Mutating an antibody against a LexA repressor DNA-binding domain-containing protein

A site that mixes greasy side chains with charged ones poses a chemical problem: a binder has to cover the first kind without stripping water from the second and leaving them unpaired. An antibody Fv faced such a surface, part helix and part loop, on a LexA repressor DNA-binding domain-containing protein from Hungatella. Nothing here was measured; every structure and outcome was a computed prediction.

Target sequence: MKERHKQIRDYIVQYTIAHGWPPSVREIGEGVGLESTSSVHLHLKQMADAGIIKMVPGQPRCITVPELVIEWKGDQENV

Starting antibody: VH: EVTLKESGPALVKPTQTLTLTCTFSGFSLSNSGRQLGWIRQPPGKALEWLANILWNDDKYYNPSLKNRLTISKDTSKNQVVLTMTNMDPVDTATYYCARVLNGTYDVWGQGTMVTVSS VL: DIQMTQSPSSLSASVGDRVTITCLASEDIVVLLAWYQQKPGKAPKLLIYAANLLHSGVPSRFSGSGSGTDYTLTISSLQPEDFATYYCQQFYTKERTFGGGTKVEIK

Predicted starting complex, target first:
Amino acid sequence: MKERHKQIRDYIVQYTIAHGWPPSVREIGEGVGLESTSSVHLHLKQMADAGIIKMVPGQPRCITVPELVIEWKGDQENV
Amino acid sequence: EVTLKESGPALVKPTQTLTLTCTFSGFSLSNSGRQLGWIRQPPGKALEWLANILWNDDKYYNPSLKNRLTISKDTSKNQVVLTMTNMDPVDTATYYCARVLNGTYDVWGQGTMVTVSS
Amino acid sequence: DIQMTQSPSSLSASVGDRVTITCLASEDIVVLLAWYQQKPGKAPKLLIYAANLLHSGVPSRFSGSGSGTDYTLTISSLQPEDFATYYCQQFYTKERTFGGGTKVEIK
């Protein structure tokens, strides 16, 4: 796995755990030091194709790590 | 305030079945997203995870012990019960129940010491 | 299952020292790691979750870092109340695994 993809994945996980919802694409870029949202989208597509994340195209905050989605829905106090 | 308390026998003979009850307050295990787990610690040794139970009644067990463990809940009584069969002196430990929050154990009971000896 | 290797198993330190404890996972656990503090005769207390997020009420001298298989707990300036045993624990799988523990003793 690419080092950049690890950074993005770890950021999504930590952000989601801290906030209770996933980061936006812009927040991911800021969190991992990518200036261009086009670069972030390219990485996210590669990661989704590899099964590292799931995402709904065109929907904000719909980028999830598969293992985290199941556990966090079960662990969150906001239900 | 969330609290948990373990109860059960302090002494068990080898081959007997251990039954432990966790009674909790300050949250409901019937609400979506809630889980509770059991962890043990032999004297002077590391923590060992035993089992978790979820609000939807999904259950996960330590693979090395799964044939000996049964976890169940009674949400109307705010209780979770752990049963461990065929006890052996190596199972002597403090047994804890703990609540899961954000994937981790954020609130623990005080623990109950169980000694297994002839 | 995922094995967690914690080092050192024990250490001696003085008040004010910077203390570093490591935890190695047998595979990538995606920052899904917690740190607990346990004093003799007491239940463990959660310190850090998701590798670097402080649990509510935990003093800021505690910090966590790491990614992949390698994780670290740091106490920036050791206090008398920090002499305890520390455990890491992965929650990447439904089947949890704890490290073997690190006992921090007063020098």
């Amino acid at each position: 796995m690419k080092e950049r993809h690890k950074q993005i994945r770890d950021y999504i996980v930590q952000y989601t755990i801290a906030h209770g919802w996933p980061p936006s694409v812009r927040e991911i870029g800021e969190g991992v030091g990518l200036e261009s949202t086009s670069s972030v989208h390219l990485h996210l597509k590669q990661m989704a194709d590899a099964g590292i994340i799931k995402m709904v195209p065109g929907q904000p905050r719909c980028i999830t790590v598969p293992e985290l989605v199941i556990e966090w829905k079960g662990d969150q106090e906001n239900v | 305030e969330v609290t948990l308390k373990e109860s059960g026998p302090a002494l068990v003979k080898p081959t007997q079945t251990l039954t432990l009850t966790c009674t909790f307050s300050g949250f409901s295990l019937s609400n979506s997203g809630r889980q509770l787990g059991w962890i043990r610690q032999p004297p002077g040794k590391a923590l060992e995870w035993l089992a978790n139970i979820l609000w939807n009644d999904d259950k996960y067990y330590n693979p090395s012990l799964k044939n000996r463990l049964t976890i169940s809940k009674d949400t109307s009584k705010n209780q979770v019960v752990l049963t461990m069969t065929n006890m052996d002196p190596v199972d002597t430990a403090t047994y804890y129940c703990a609540r899961v929050l954000n994937g981790t154990y954020d609130v623990w009971g005080q623990g109950t010491m169980v000694t297994v000896s002839s | 299952d995922i094995q967690m290797t914690q080092s050192p198993s024990s250490l001696s330190a003085s008040v004010g020292d910077r203390v570093t404890i490591t935890c190695l996972a047998s595979e990538d656990i995606v920052v899904l790691l917690a740190w607990y503090q346990q004093k003799p005769g007491k239940a463990p207390k959660l310190l850090i979750y998701a590798a670097n997020l402080l649990h509510s009420g935990v003093p800021s001298r505690f910090s966590g870092s790491g990614s992949g298989t390698d994780y670290t707990l740091t106490i920036s300036s050791l206090q008398p109340e920090d002499f305890a045993t520390y455990y890491c624990q992965q929650f990447y799988t439904k089947e949890r695994t704890f490290g073997g523990g690190t006992k921090v003793e007063i020098k």

The prefixes H: and L: mark the antibody's heavy and light chains, each numbered sequentially, and unprefixed residues belong to the target. Every candidate was made from the best design so far, the parent, and compared with it.

The first candidate, H:R34M, replaced a CDR-H1 arginine that lay against E77. Predicted binding went down. No reliable pose emerged, but the loss of a positive charge near a glutamate may have been the cost.

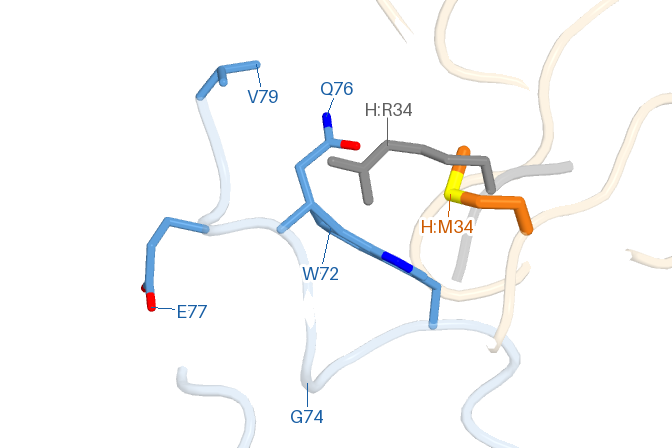
H:R34M near W72, Q76 and E77, with the old side chain gray, the new one orange and target residues blue. Each close-up shows one of several predicted models, with close polar atoms joined by dashes; only those that persist from model to model count as bonds in the text.

L:L32I changed a CDR-L1 leucine that touched V13. The variant was modelled as a worse binder than the parent. Its placement was uncertain, though isoleucine branches closer to the backbone than leucine, which suggested that shape mattered here.

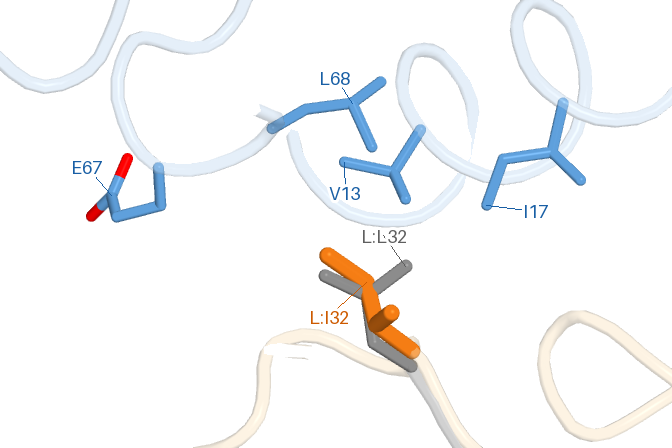
L:L32I beside V13, I17, E67 and L68.

L:A50Y enlarged a CDR-L2 alanine that touched I17 and made a backbone hydrogen bond to Q14. It rendered the antibody far less potent in predicted binding. The model settled on no pose; probably the ring was too large to sit so close to the helix.

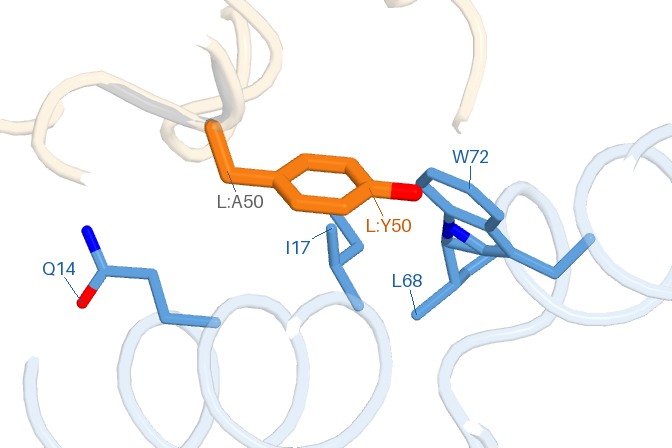
L:A50Y laid onto the parent's pose, near Q14 and I17.

L:L32K put a lysine where the leucine met V13. Computed binding suffered badly. There was again no dependable structure, but burying a charge against valine would be expected to cost more than reshaping a hydrocarbon.

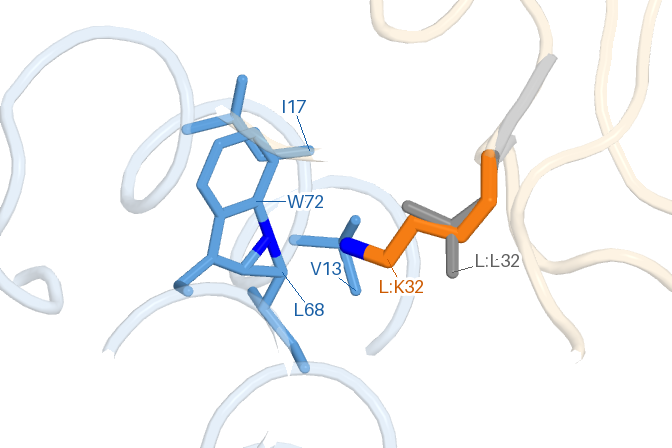
L:L32K laid onto the parent's pose, near V13, I17 and L68.

H:D58N neutralized a CDR-H2 aspartate that had no lasting contact with the target. Predicted binding went up, and this candidate became the parent. The asparagine had no steady partner either, so contacts did not explain the gain. Weaker repulsion from the target's acidic loop was one possibility.

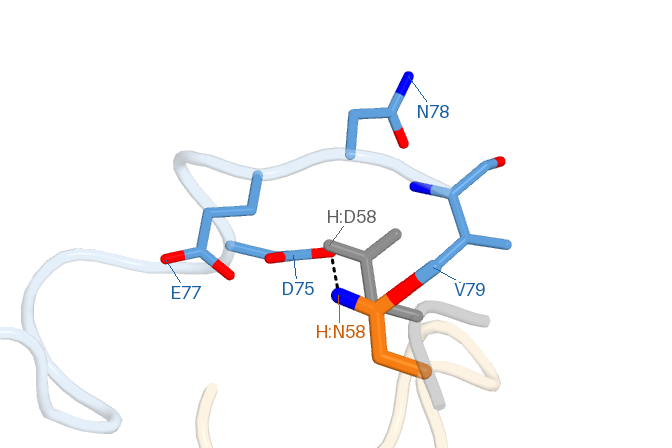
H:D58N with D75, E77, N78 and V79.

H:N56Y replaced a nearby asparagine, also without a regular partner on the target. The variant was predicted to be a worse binder than the parent. It could not be placed reliably, and the cause remained unclear.

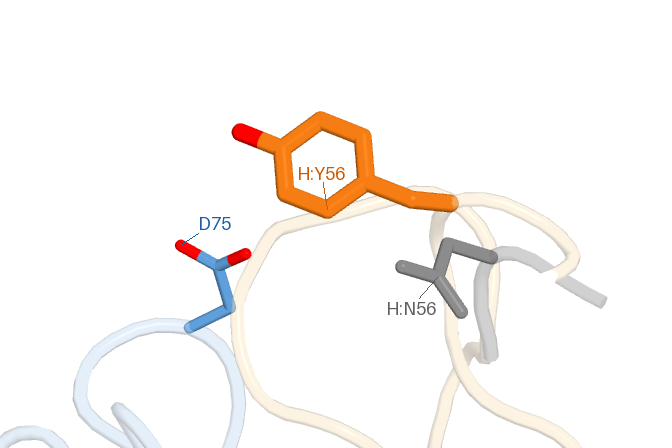
H:N56Y near D75.

L:V30I added one carbon to a CDR-L1 valine that rested on R9. It made the antibody far more potent in modelled binding and was carried forward. The isoleucine reached E67 and L68 as well as R9. Elsewhere, H:L101 met D75, and hydrogen bonds formed from L:S67 to D10 and from L:Y92 to E67. In this parent, the longer side chain seemed to help seat the antibody across helix and loop.

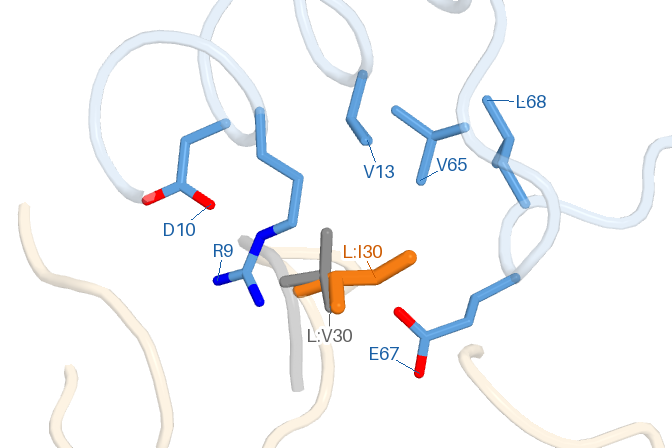
L:V30I among R9, V13, E67 and L68.

H:G103L gave a side chain to a CDR-H3 glycine that only grazed W72. Predicted binding suffered. The leucine reached I17, but H:L101 left D75 and L:Y92 lost its hydrogen bond to E67. Those losses may have outweighed the new packing in this setting.

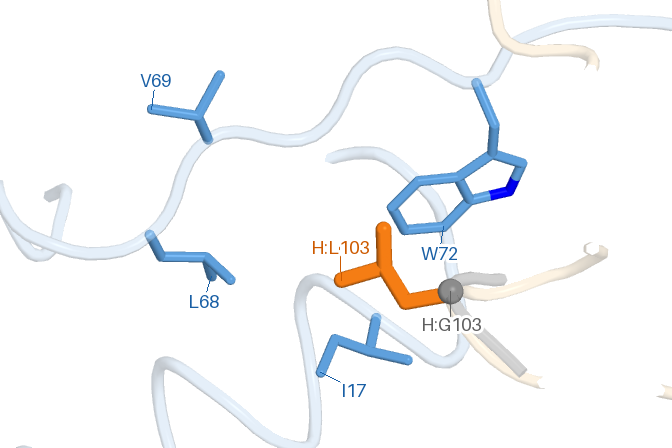
H:G103L near I17, L68, V69 and W72.

L:T93G removed a CDR-L3 side chain with no persistent target contact. Computed binding went down sharply. The glycine found no partner, and neighboring L:Y92 lost its hydrogen bond to E67. Glycine frees the backbone, so the threonine may have been holding the loop in shape.

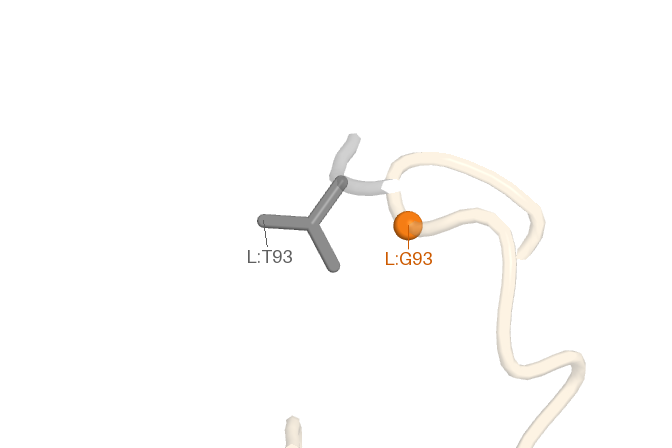
L:T93G, with no target residue close enough to draw.

H:L101K/L:H55Q/L:K94Y changed the leucine lying against D75 and two residues without steady target contacts. The variant was modelled as a far worse binder than the parent. With three mutations and no trustworthy pose, the loss could not be assigned to any one of them.

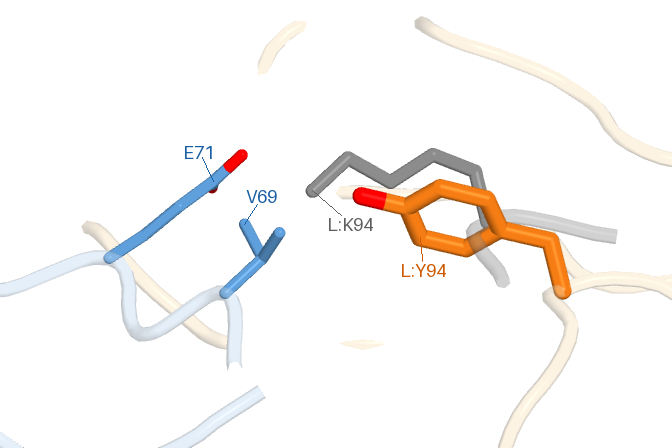
L:K94Y near V69 and E71.

L:N52D replaced a CDR-L2 asparagine that hydrogen bonded to Q14. It left the antibody much less potent in predicted binding. The pose was unresolved, but an aspartate side chain normally cannot donate a hydrogen bond and is costlier to remove from water, and either could have hurt.

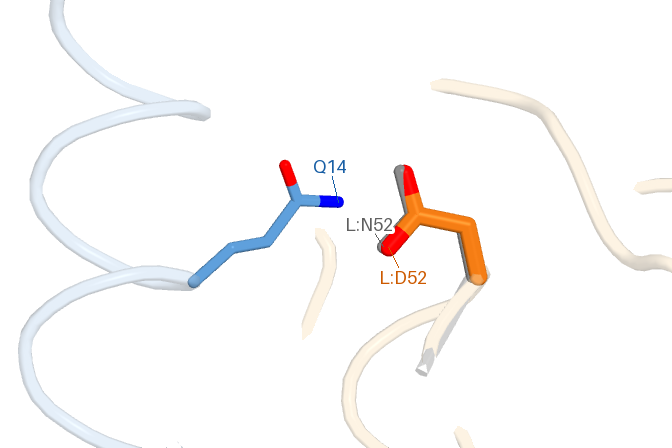
L:N52D laid onto the parent's pose, beside Q14.

H:S32R/H:G103L/L:Y92K changed a serine that brushed K73, the glycine that grazed W72 and the tyrosine bonded to E67. Predicted binding improved, and all three mutations passed into the new parent. L:K92 formed a salt bridge with E67, H:L103 lay against I70, and H:R32 only skimmed K73, Q76 and E77. H:W55 also met W72, while H:L101 left D75 and L:A50 left I17.

The salt bridge was a plausible contributor, though this candidate did not isolate it. H:G103L had been unfavorable alone, when it touched I17, so its effect may have depended on the mutations around it.

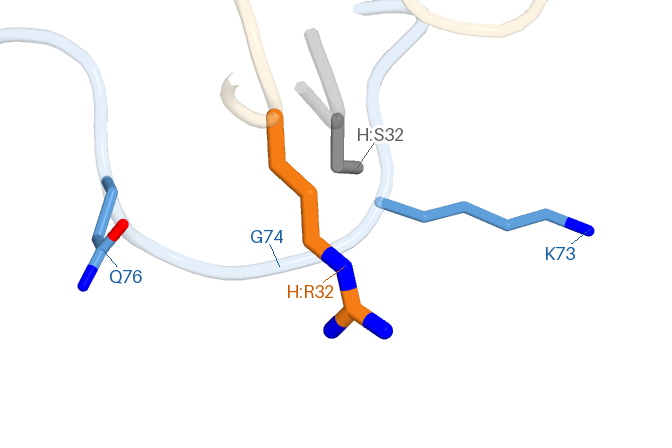
H:S32R near K73, G74 and Q76.

H:N31W/H:L54Y/L:I30N altered an asparagine with no steady contact, a leucine against E71 and the isoleucine spanning R9, E67 and L68. Modelled binding fell steeply. L:N30 hydrogen bonded to R9 and E67 but lost L68, while H:W31 merely brushed N78 and H:Y54 grazed E71. CDR-L2 gained contacts with I17 and A18, but H:W55 left W72 and H:Y60 lost its packing and hydrogen bond with E71. The new bonds apparently did not repay the lost hold on the loop, although no single mutation could be blamed.

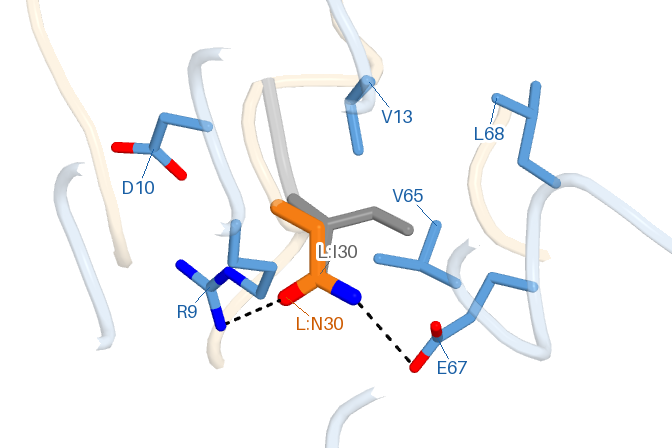
L:I30N among R9, V13, E67 and L68.

L:I30V restored valine where isoleucine touched R9, E67 and L68. The variant was predicted to be about as good a binder as the parent, which was retained. The valine kept R9 and E67, and the pose shifted: CDR-L2 gained I17 and A18, while CDR-H2 lost contacts with E71 and W72. These changes may have balanced out, and isoleucine's earlier advantage seemed to depend on the rest of the antibody.

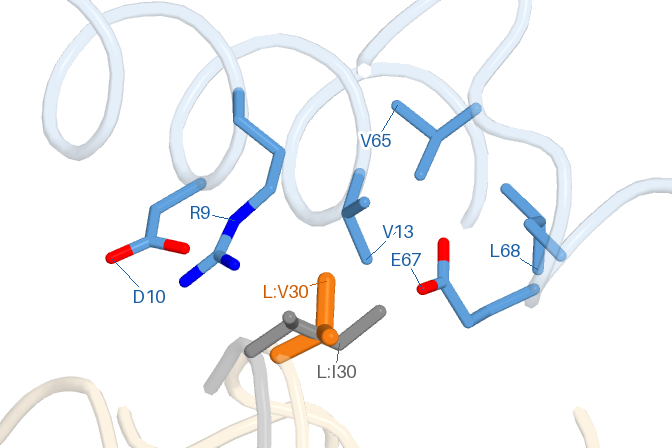
L:I30V among R9, V13, E67 and L68.

L:A50G trimmed the alanine that had the backbone hydrogen bond to Q14. It made the antibody neither noticeably more nor less potent in computed binding, so the parent stayed. The bond survived, and L:L53 picked up I17. Together with the tyrosine result, this suggested that the position needed to be small and that the methyl group was dispensable.

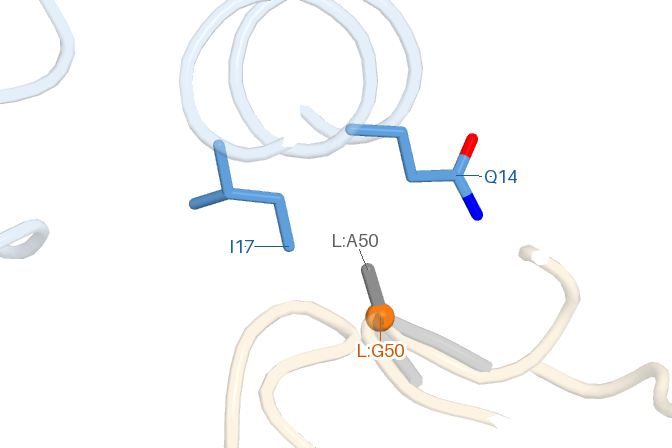
L:A50G beside Q14 and I17.

H:N31T/H:R34L/L:K92Y replaced two CDR-H1 residues without steady contacts in this parent, along with the lysine paired with E67. Predicted binding suffered heavily. Neither new heavy-chain residue engaged the target, and the tyrosine hardly reached E67. H:Y60 lost its packing against E71, while L:L53 gained A18. The broken salt bridge was a likely factor, but H:R34L also removed a positive charge, at a position where methionine had already been unfavorable.

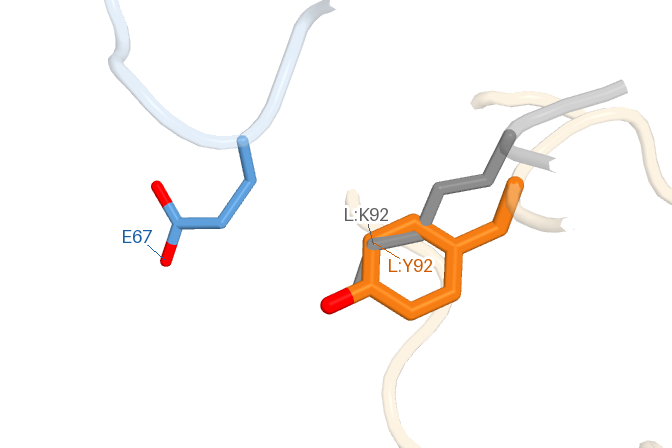
L:K92Y beside E67.

The best design overall carried H:S32R/H:D58N/H:G103L/L:V30I/L:Y92K. It was predicted to bind far better than the starting antibody, and its interface was modelled with confidence.

Final antibody: VH: EVTLKESGPALVKPTQTLTLTCTFSGFSLSNRGRQLGWIRQPPGKALEWLANILWNDNKYYNPSLKNRLTISKDTSKNQVVLTMTNMDPVDTATYYCARVLNLTYDVWGQGTMVTVSS VL: DIQMTQSPSSLSASVGDRVTITCLASEDIIVLLAWYQQKPGKAPKLLIYAANLLHSGVPSRFSGSGSGTDYTLTISSLQPEDFATYYCQQFKTKERTFGGGTKVEIK

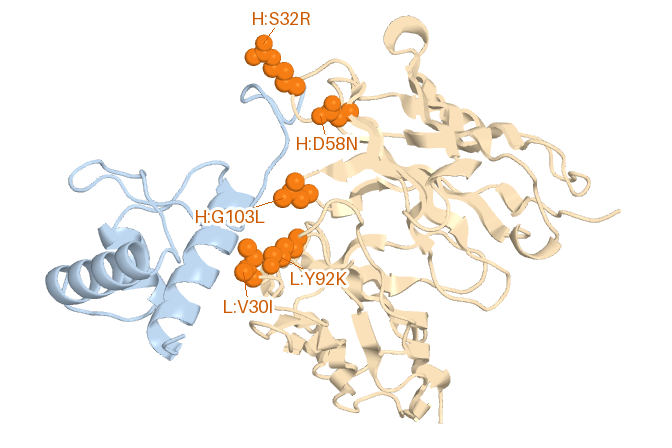
The whole final complex, with the target pale blue, the antibody pale orange and side chains that differ from the start as orange spheres.

Along the target's helix, the predictions favored a closely fitted light chain. Nonpolar L:V31 and L:L32 covered V13, and aromatic L:Y49 and L:F91 covered I17. Around them, acidic L:D28 paired with R9, L:S67 hydrogen bonded to D10, and the neutral amide of L:N52 bonded to Q14. A branched nonpolar residue suited light position 30, between R9 and the loop, with isoleucine ahead of valine in one setting and level with it in another.

Along the loop, the favored design offered positive L:K92 to E67, hydrogen bonds from H:N58 and H:Y60 to E71, and packing from H:L103, H:L54 and H:W55 against I70, E71 and W72, respectively. The predictions argued against bulk at light position 50, charge or altered branching at L:L32, an acid at light position 52 or heavy position 58, tyrosine in place of H:N56, glycine in place of L:T93, and loss of the arginine H:R34.